Biochemist: The target is a tyrosine-specific protein phosphatase domain-containing protein from Chloroflexota, possibly just one domain of it: MDSFPFSKETYEAEWAIDGVLARAQRPGYPVDRPPAEAVHRWVDAALTLGVQSVICLLDYEQLSHYDHIELGDNGLLAHCRARGLNVAHIPADDYKTPPLSETELAEVWDAYQRLEKPVLVHCSAGRDRAGAAVEHIRALLGGG

The starting design is an 81-residue minibinder: QLESFDEVMEKIQELLRRYNAENDALRAAIRAAAGDPARLAELEREQRERQLSSPKGERKARYDGEPIYRQYRPEILRQLQ

Co-folded model of the target and the binder:
Amino acid sequence: MDSFPFSKETYEAEWAIDGVLARAQRPGYPVDRPPAEAVHRWVDAALTLGVQSVICLLDYEQLSHYDHIELGDNGLLAHCRARGLNVAHIPADDYKTPPLSETELAEVWDAYQRLEKPVLVHCSAGRDRAGAAVEHIRALLGGG
Amino acid sequence: QLESFDEVMEKIQELLRRYNAENDALRAAIRAAAGDPARLAELEREQRERQLSSPKGERKARYDGEPIYRQYRPEILRQLQ
């Protein structure tokens, strides 16, 4: 059985803080224009985990790849919203060092604070930008 | 004329530093425009355009090294002129 869009060779949706904060790769990673079924499975998996909100860190170029997939109106983010998820989009360029700037991290924290939990944070691979976001959130929640 | 890999990487790093600084300034301007919907929409369109045209080959080459530089070399050299 391997109908789940997240595989062991990628960042499956997983809890960074049990029941509160998850991280994942984007739907259908690493295929640039995955089939619509991959997006449906991704959203189904998030809903099954109980996720209420998504922080999407895809830059606009990465996000635009979903405009060519028949998901209904307006691409990936609108589809997630139609499926009942609250979505904040913080378009962060890929391939940076550090993966997120101080300004991007502040935007992530602001979004996290106002979004209904649990929150799923994702980027493309789920490793660098999403990892930095999760570590920042974790530090602020625990560093009190 | 033809520069070493290390010299090209230094130029890439400077280009990316400028690009990142401009993006950070744009993010700050977007936050400052929160009370002006027309200005906010204009700035968000600019952010989208910058990301659609971003120096992706340069970023990948800086991140992944020489094999990726060779893959994107024609594009990178155009950007560095």

How does it sit?

Structural biologist: Every structure and binding change here is a computational prediction rather than an observation. On the binder's first helix, Y19 and N23 hydrogen-bond to target D93, D24 bonds to target S101, and R27 reaches target E104 and E107. On the second, Q47, R48, Q51 and L52 cover target Y60 and E61. On the third, K56 and R59 pair with target E61 and D93, while K60 and Y63 lie against target Y95.

Biochemist: What does R27Y/S54H/K56H do to the binder?

Structural biologist: It is predicted to diminish binding sharply, and no reliable pose emerges. R27 formed salt bridges with target E104 and E107, K56 formed one with E61, and S54 only grazed D93. Removing positive charge opposite an acidic surface may contribute, but the swaps can't be separated.

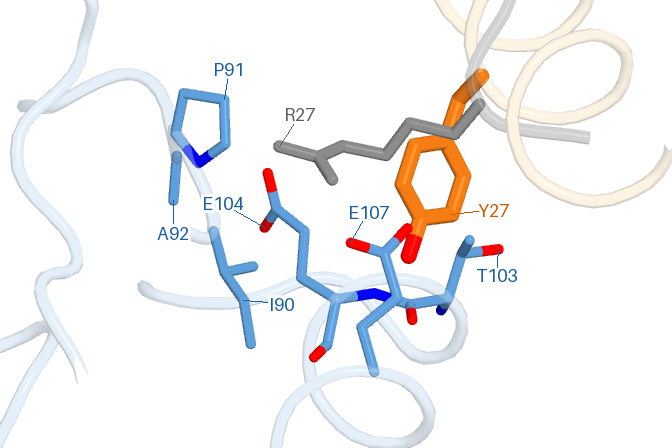
R27Y overlaid on the earlier pose near target P91, E104 and E107, with the old side chain gray, the new orange and target residues blue. Each close-up shows one of several predicted models, with close polar atoms joined by dashes; the text counts only contacts that most of the models share.

Biochemist: Next is Y19E/A28L.

Structural biologist: That pair is predicted to boost binding and becomes the running best. E19 gives up the tyrosine's contact with target D93, while L28, on the same helix, reaches target T103 as alanine could not. Binder K56 gains a salt bridge to target D59, and R59 loses its bond to target D94's backbone. Leucine's added nonpolar contact may help, though neither swap appears alone.

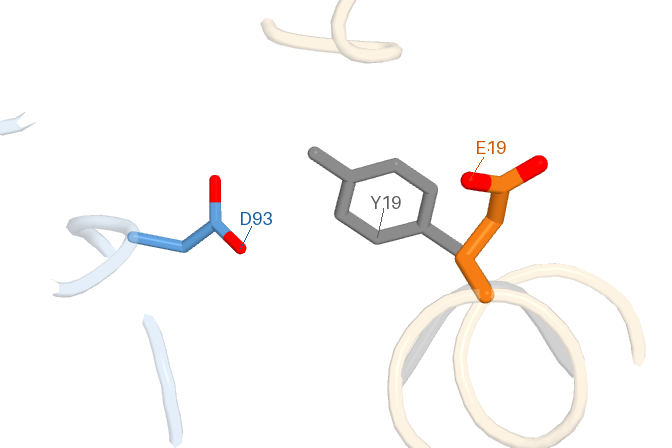
Y19E beside target D93.

Biochemist: How about D24H/R27K/K56H on top of that?

Structural biologist: Predicted binding is greatly diminished, with no trustworthy pose. D24 bonded to target S101, and K56 paired with target D59 and E61. Lysine keeps the charge at 27, but that is not enough in this combination.

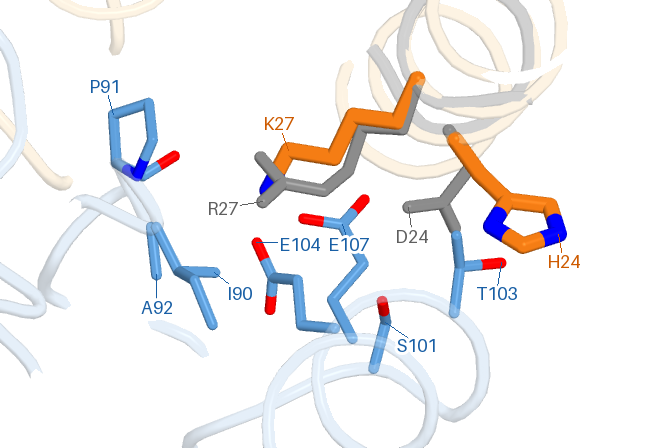
R27K and D24H overlaid on the earlier pose near target S101, E104 and E107.

Biochemist: And R27F/R31Y?

Structural biologist: The model predicts heavily diminished binding and cannot place the binder reliably. In the running best, R31 pairs with target D110, so both swaps replace salt-bridging arginines on the first helix. Uncharged rings probably suit that acidic stretch poorly.

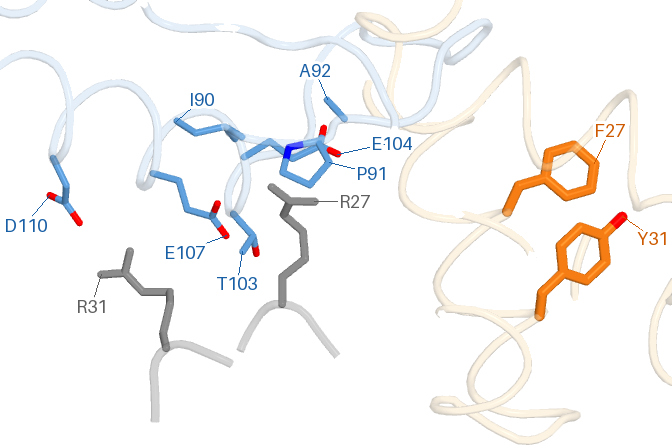
R27F and R31Y overlaid on the earlier pose near target E104, E107 and D110.

Biochemist: What happens with R27S/L52E?

Structural biologist: This too is predicted to diminish binding greatly, leaving the pose uncertain. Serine is short and uncharged, unlike the arginine that reached target E104 and E107. L52 rested against target E61, where a glutamate could be repelled.

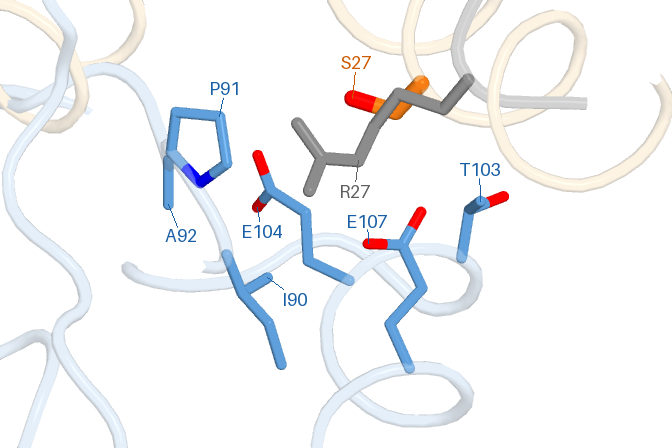
R27S overlaid on the earlier pose near target P91, E104 and E107.

Biochemist: Take G57H/D64Y, in the third helix.

Structural biologist: A boost in binding is predicted, and both swaps carry forward. D64 only brushed target Y95, whereas Y64 lies against it, although binder R59 loses its own contact with that ring. Position 57 has no lasting partner before or after. Aromatic contact is a plausible explanation, but histidine could contribute indirectly.

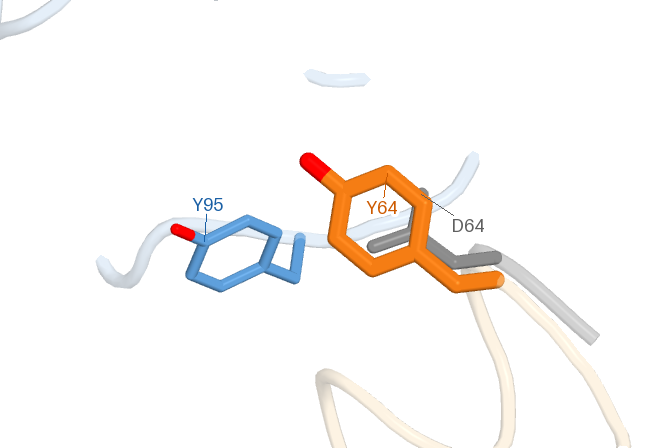
D64Y beside target Y95.

Biochemist: Where does N23L/Q47V/L52G leave things?

Structural biologist: It is predicted to diminish binding. Leucine cannot make N23's hydrogen bond to target D93, and glycine loses L52's contact with target E61, while V47 still meets target Y60. Binder Q51 picks up a bond to D93, but R27 loses its hold on target T103 and E104. Those losses probably outweigh the gain.

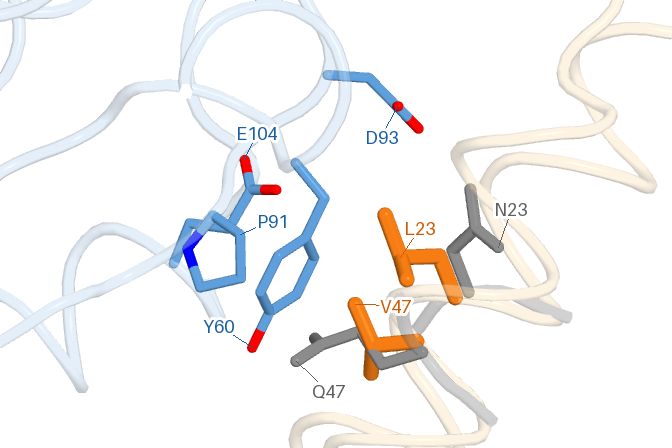
Q47V and N23L near target Y60, P91, D93 and E104.

Biochemist: What about N23H/Q51F?

Structural biologist: Binding is expected to diminish. H23 keeps the hydrogen bond to target D93. F51 spreads across target D59, Y60 and P91 through D93, but cannot make glutamine's bonds to the Y60 and P91 backbone. Binder S54 and K56 also gain links to D93, so I infer that those backbone bonds matter more than extra contact.

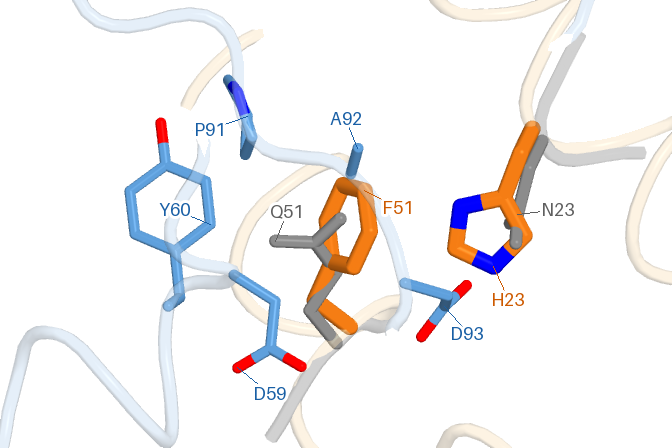
Q51F and N23H near target D59, Y60, P91, A92 and D93.

Biochemist: Now S4D/K60R.

Structural biologist: Predicted binding is essentially unchanged, and the running best stays. Position 4 sits in a loop with no lasting target contact. R60 lies against target Y95 as lysine did, suggesting that either long, basic side chain serves.

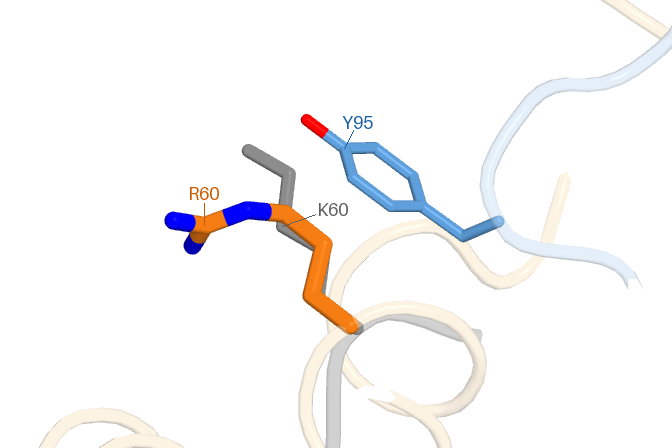
K60R beside target Y95.

Biochemist: What comes of D24N/R59E?

Structural biologist: Greatly diminished binding is the prediction, without a dependable pose. Asparagine could in principle keep D24's bond to target S101. R59, however, formed a salt bridge with target D93, and glutamate reverses its charge, making that swap the likelier cause.

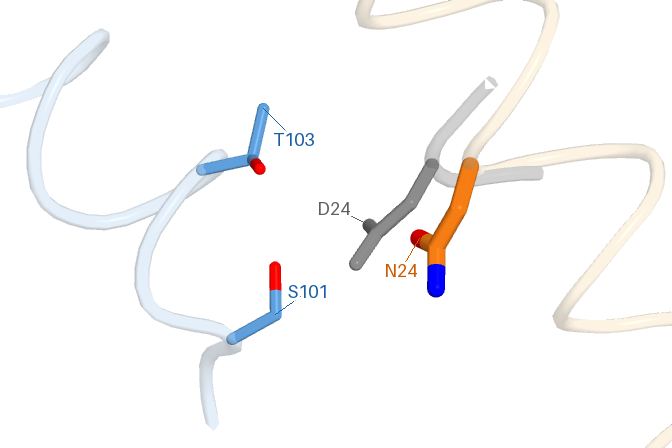
D24N overlaid on the earlier pose near target S101 and T103.

Biochemist: How does S54T/K60E/Y63V fare?

Structural biologist: It is predicted to diminish binding severely. K60 and Y63 both rested on target Y95, and Y63 hydrogen-bonded to target D128. Their shorter replacements make no lasting contact, and T54 loses serine's slight touch on target D93. Binder D24 gains a bond to target T103, apparently too little to offset uncovering Y95.

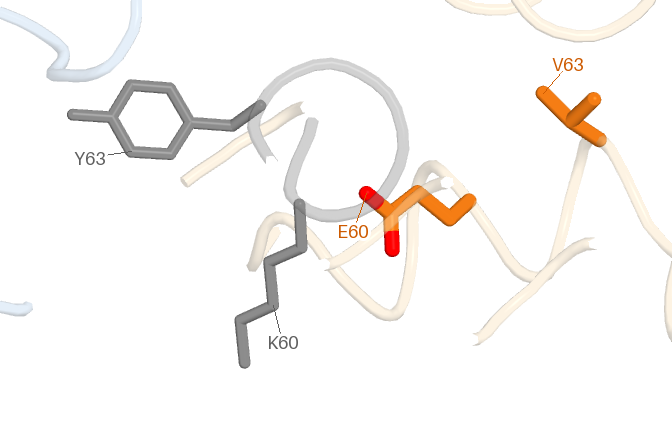
Y63V and K60E, with the old binder overlaid on the new pose and no target residue near enough to draw.

Biochemist: And D24L/Q51L?

Structural biologist: The calculation points to strongly diminished binding and gives no convincing pose. Leucine side chains can neither bond to target S101, as D24 did, nor to the target's Y60 and P91 backbone, as Q51 did. Either loss could matter.

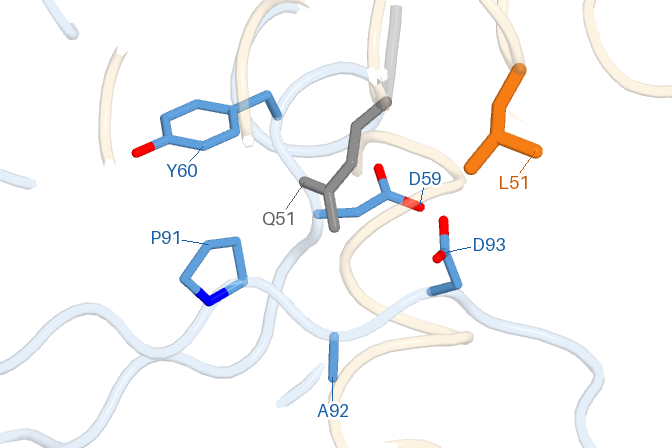
Q51L overlaid on the earlier pose near target D59, Y60, P91 and D93.

Biochemist: What does R27I/Q47V give?

Structural biologist: Binding is predicted to diminish steeply, and the placement is unreliable. Isoleucine cannot reproduce R27's salt bridges or its bond to target P91's backbone. Valine at 47 kept contact with target Y60 in an earlier step, which casts more suspicion on isoleucine without isolating it.

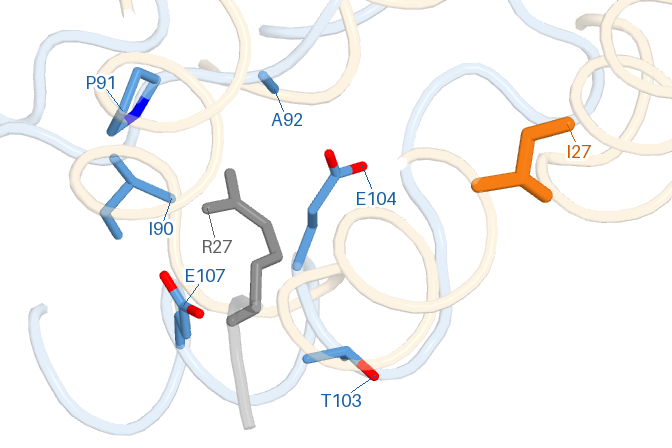
R27I overlaid on the earlier pose near target P91, E104 and E107.

Biochemist: Then there is R17A/L52F/I68Y.

Structural biologist: Together they are predicted to boost binding, giving a new running best. L52, on the second helix, touched only target E61, while F52 covers Y60, E61 and S64. Positions 17 and 68 have no lasting target contact either way. The broader ring seems the likeliest contributor, though indirect effects from the others remain possible.

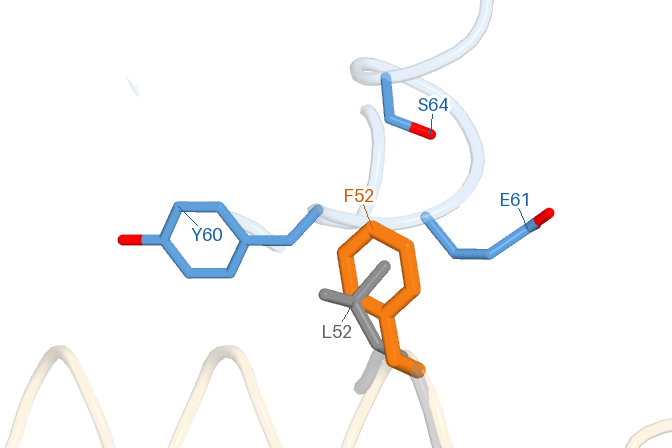
L52F beside target Y60, E61 and S64.

Biochemist: What follows from D24A/R27W/F52R?

Structural biologist: Computed binding is greatly diminished, and the binder adopts a different pose. A24 now meets target P35, W27 lies among target residues including V31, E37 and R41, and R52 has no lasting partner. The old contacts at all these positions disappear, so the original site has probably lost too much support.

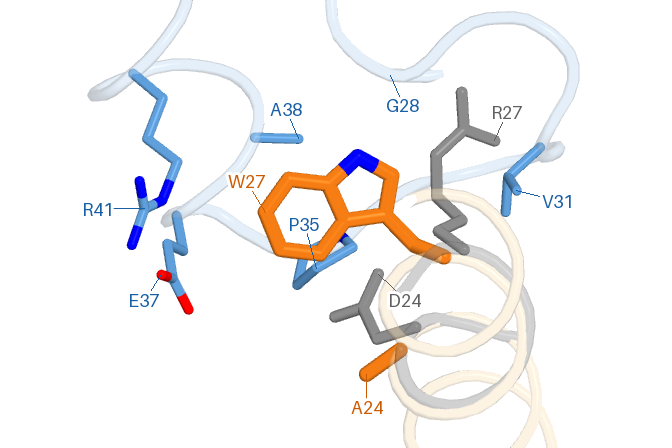
R27W and D24A, with the old binder overlaid on the new pose, near target V31, P35, E37 and R41.

Biochemist: How about N20Q/R27A?

Structural biologist: Binding is predicted to stay about level, so neither swap is kept. A27 loses the arginine's salt bridges and backbone bond, merely grazing target E107. But where N20 only brushed target K96, the longer Q20 hydrogen-bonds to K96 and S101. Nearby, binder K56 trades its salt bridge from target D59 to E61, and F52 leaves target S64. Glutamine may be compensating, and R27 is evidently replaceable in this setting.

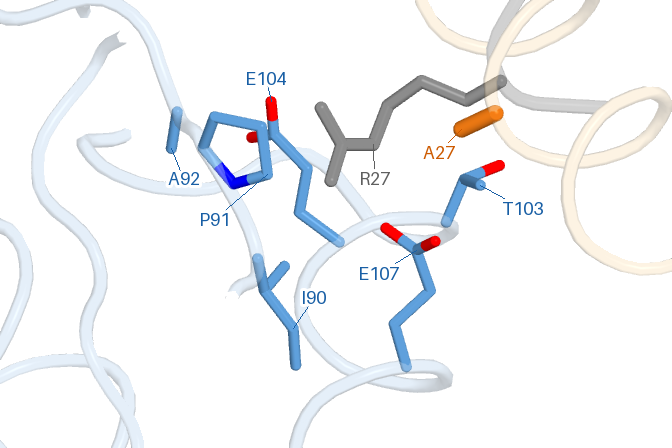
R27A near target P91, T103, E104 and E107.

Biochemist: What about F52Y/R59Y?

Structural biologist: A large drop in binding is predicted, with a shifted pose. Y52 keeps phenylalanine's contacts, but Y59 loses the salt bridge to target D93, and binder Y63 comes off target Y95. Despite some new contacts along the first helix, losing R59 probably unsettles the third.

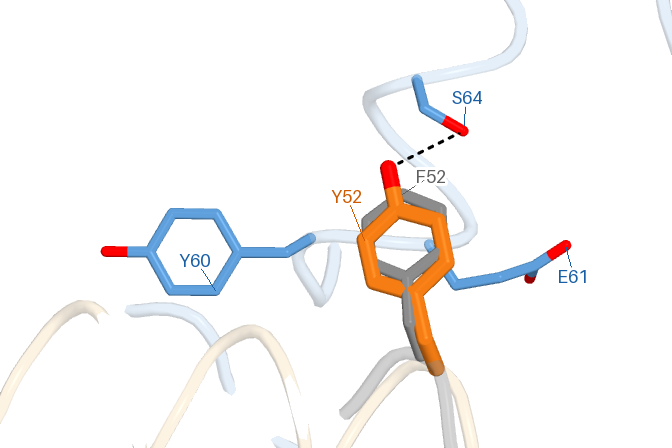
F52Y beside target Y60, E61 and S64.

Biochemist: And Q51R/R59Q?

Structural biologist: These are predicted to diminish binding greatly. R51 keeps the bond to target Y60's backbone but loses P91, turning toward target E61 and S64, while binder F52 loses its contacts there. Neutral Q59 only skims target D93. Displacement of F52 and the missing salt bridge could both contribute.

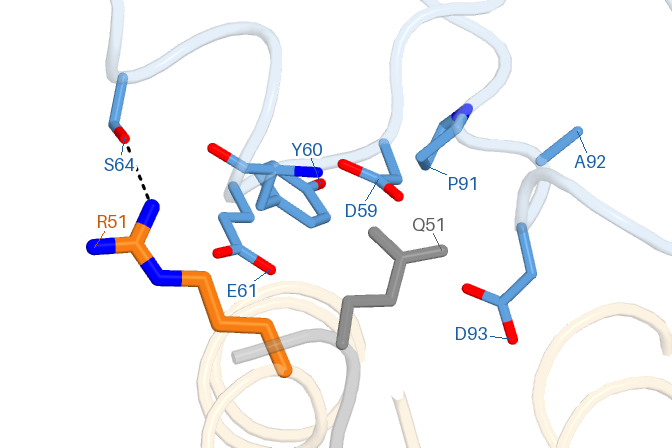
Q51R near target Y60, E61, S64 and P91.

Biochemist: What does N23D/R27E/L28M do?

Structural biologist: The prediction is sharply diminished binding, with no credible pose. N23 bonded to target D93 and R27 paired with target E104 and E107, so both swaps put acid opposite acid, probably causing repulsion. Methionine's effect at L28's contact with target T103 can't be separated out.

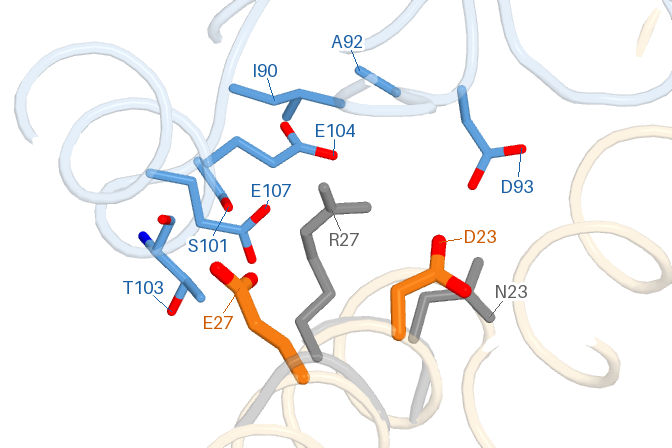
R27E and N23D overlaid on the earlier pose near target D93, E104 and E107.

Biochemist: Which design is best overall?

Structural biologist: The one combining Y19E/A28L, G57H/D64Y and R17A/L52F/I68Y, with a confidently modelled interface and predicted binding far above the start: QLESFDEVMEKIQELLARENAENDALRLAIRAAAGDPARLAELEREQRERQFSSPKHERKARYYGEPYYRQYRPEILRQLQ

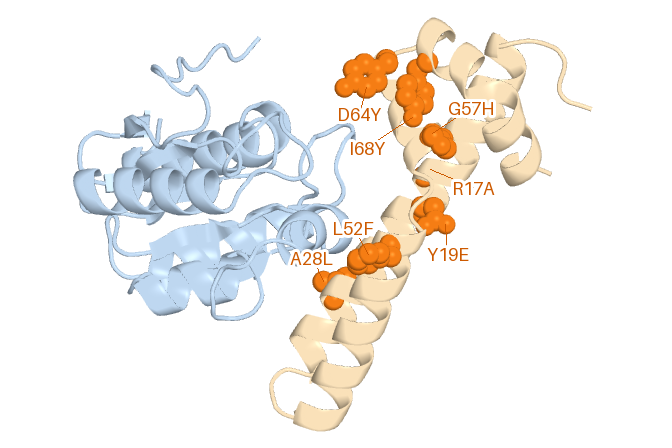
The final complex, with the target pale blue, the binder pale orange and side chains changed from the start as orange spheres.

Biochemist: So what does this target want from a binder?

Structural biologist: The predictions favor positive charge against its acidic surface: binder R59 at target D93, K56 at D59 and E61, and R27 at E104 and E107, although alanine at 27 is tolerated alongside Q20. They favor hydrogen-bonding side chains too, with Q51 at the target's Y60 and P91 backbone, N23 at D93 and D24 at S101.

Around those, they favor broad nonpolar contact: F52 over target Y60, E61 and S64, L28 against target T103, and Y63, Y64 and a long basic residue at 60 around target Y95. They disfavor acids at binder positions 23, 27, 52, 59 and 60, replacing Q51 with nonpolar residues, and shortening the side chains around Y95. Since the swaps always come in groups, each single-position preference remains an inference.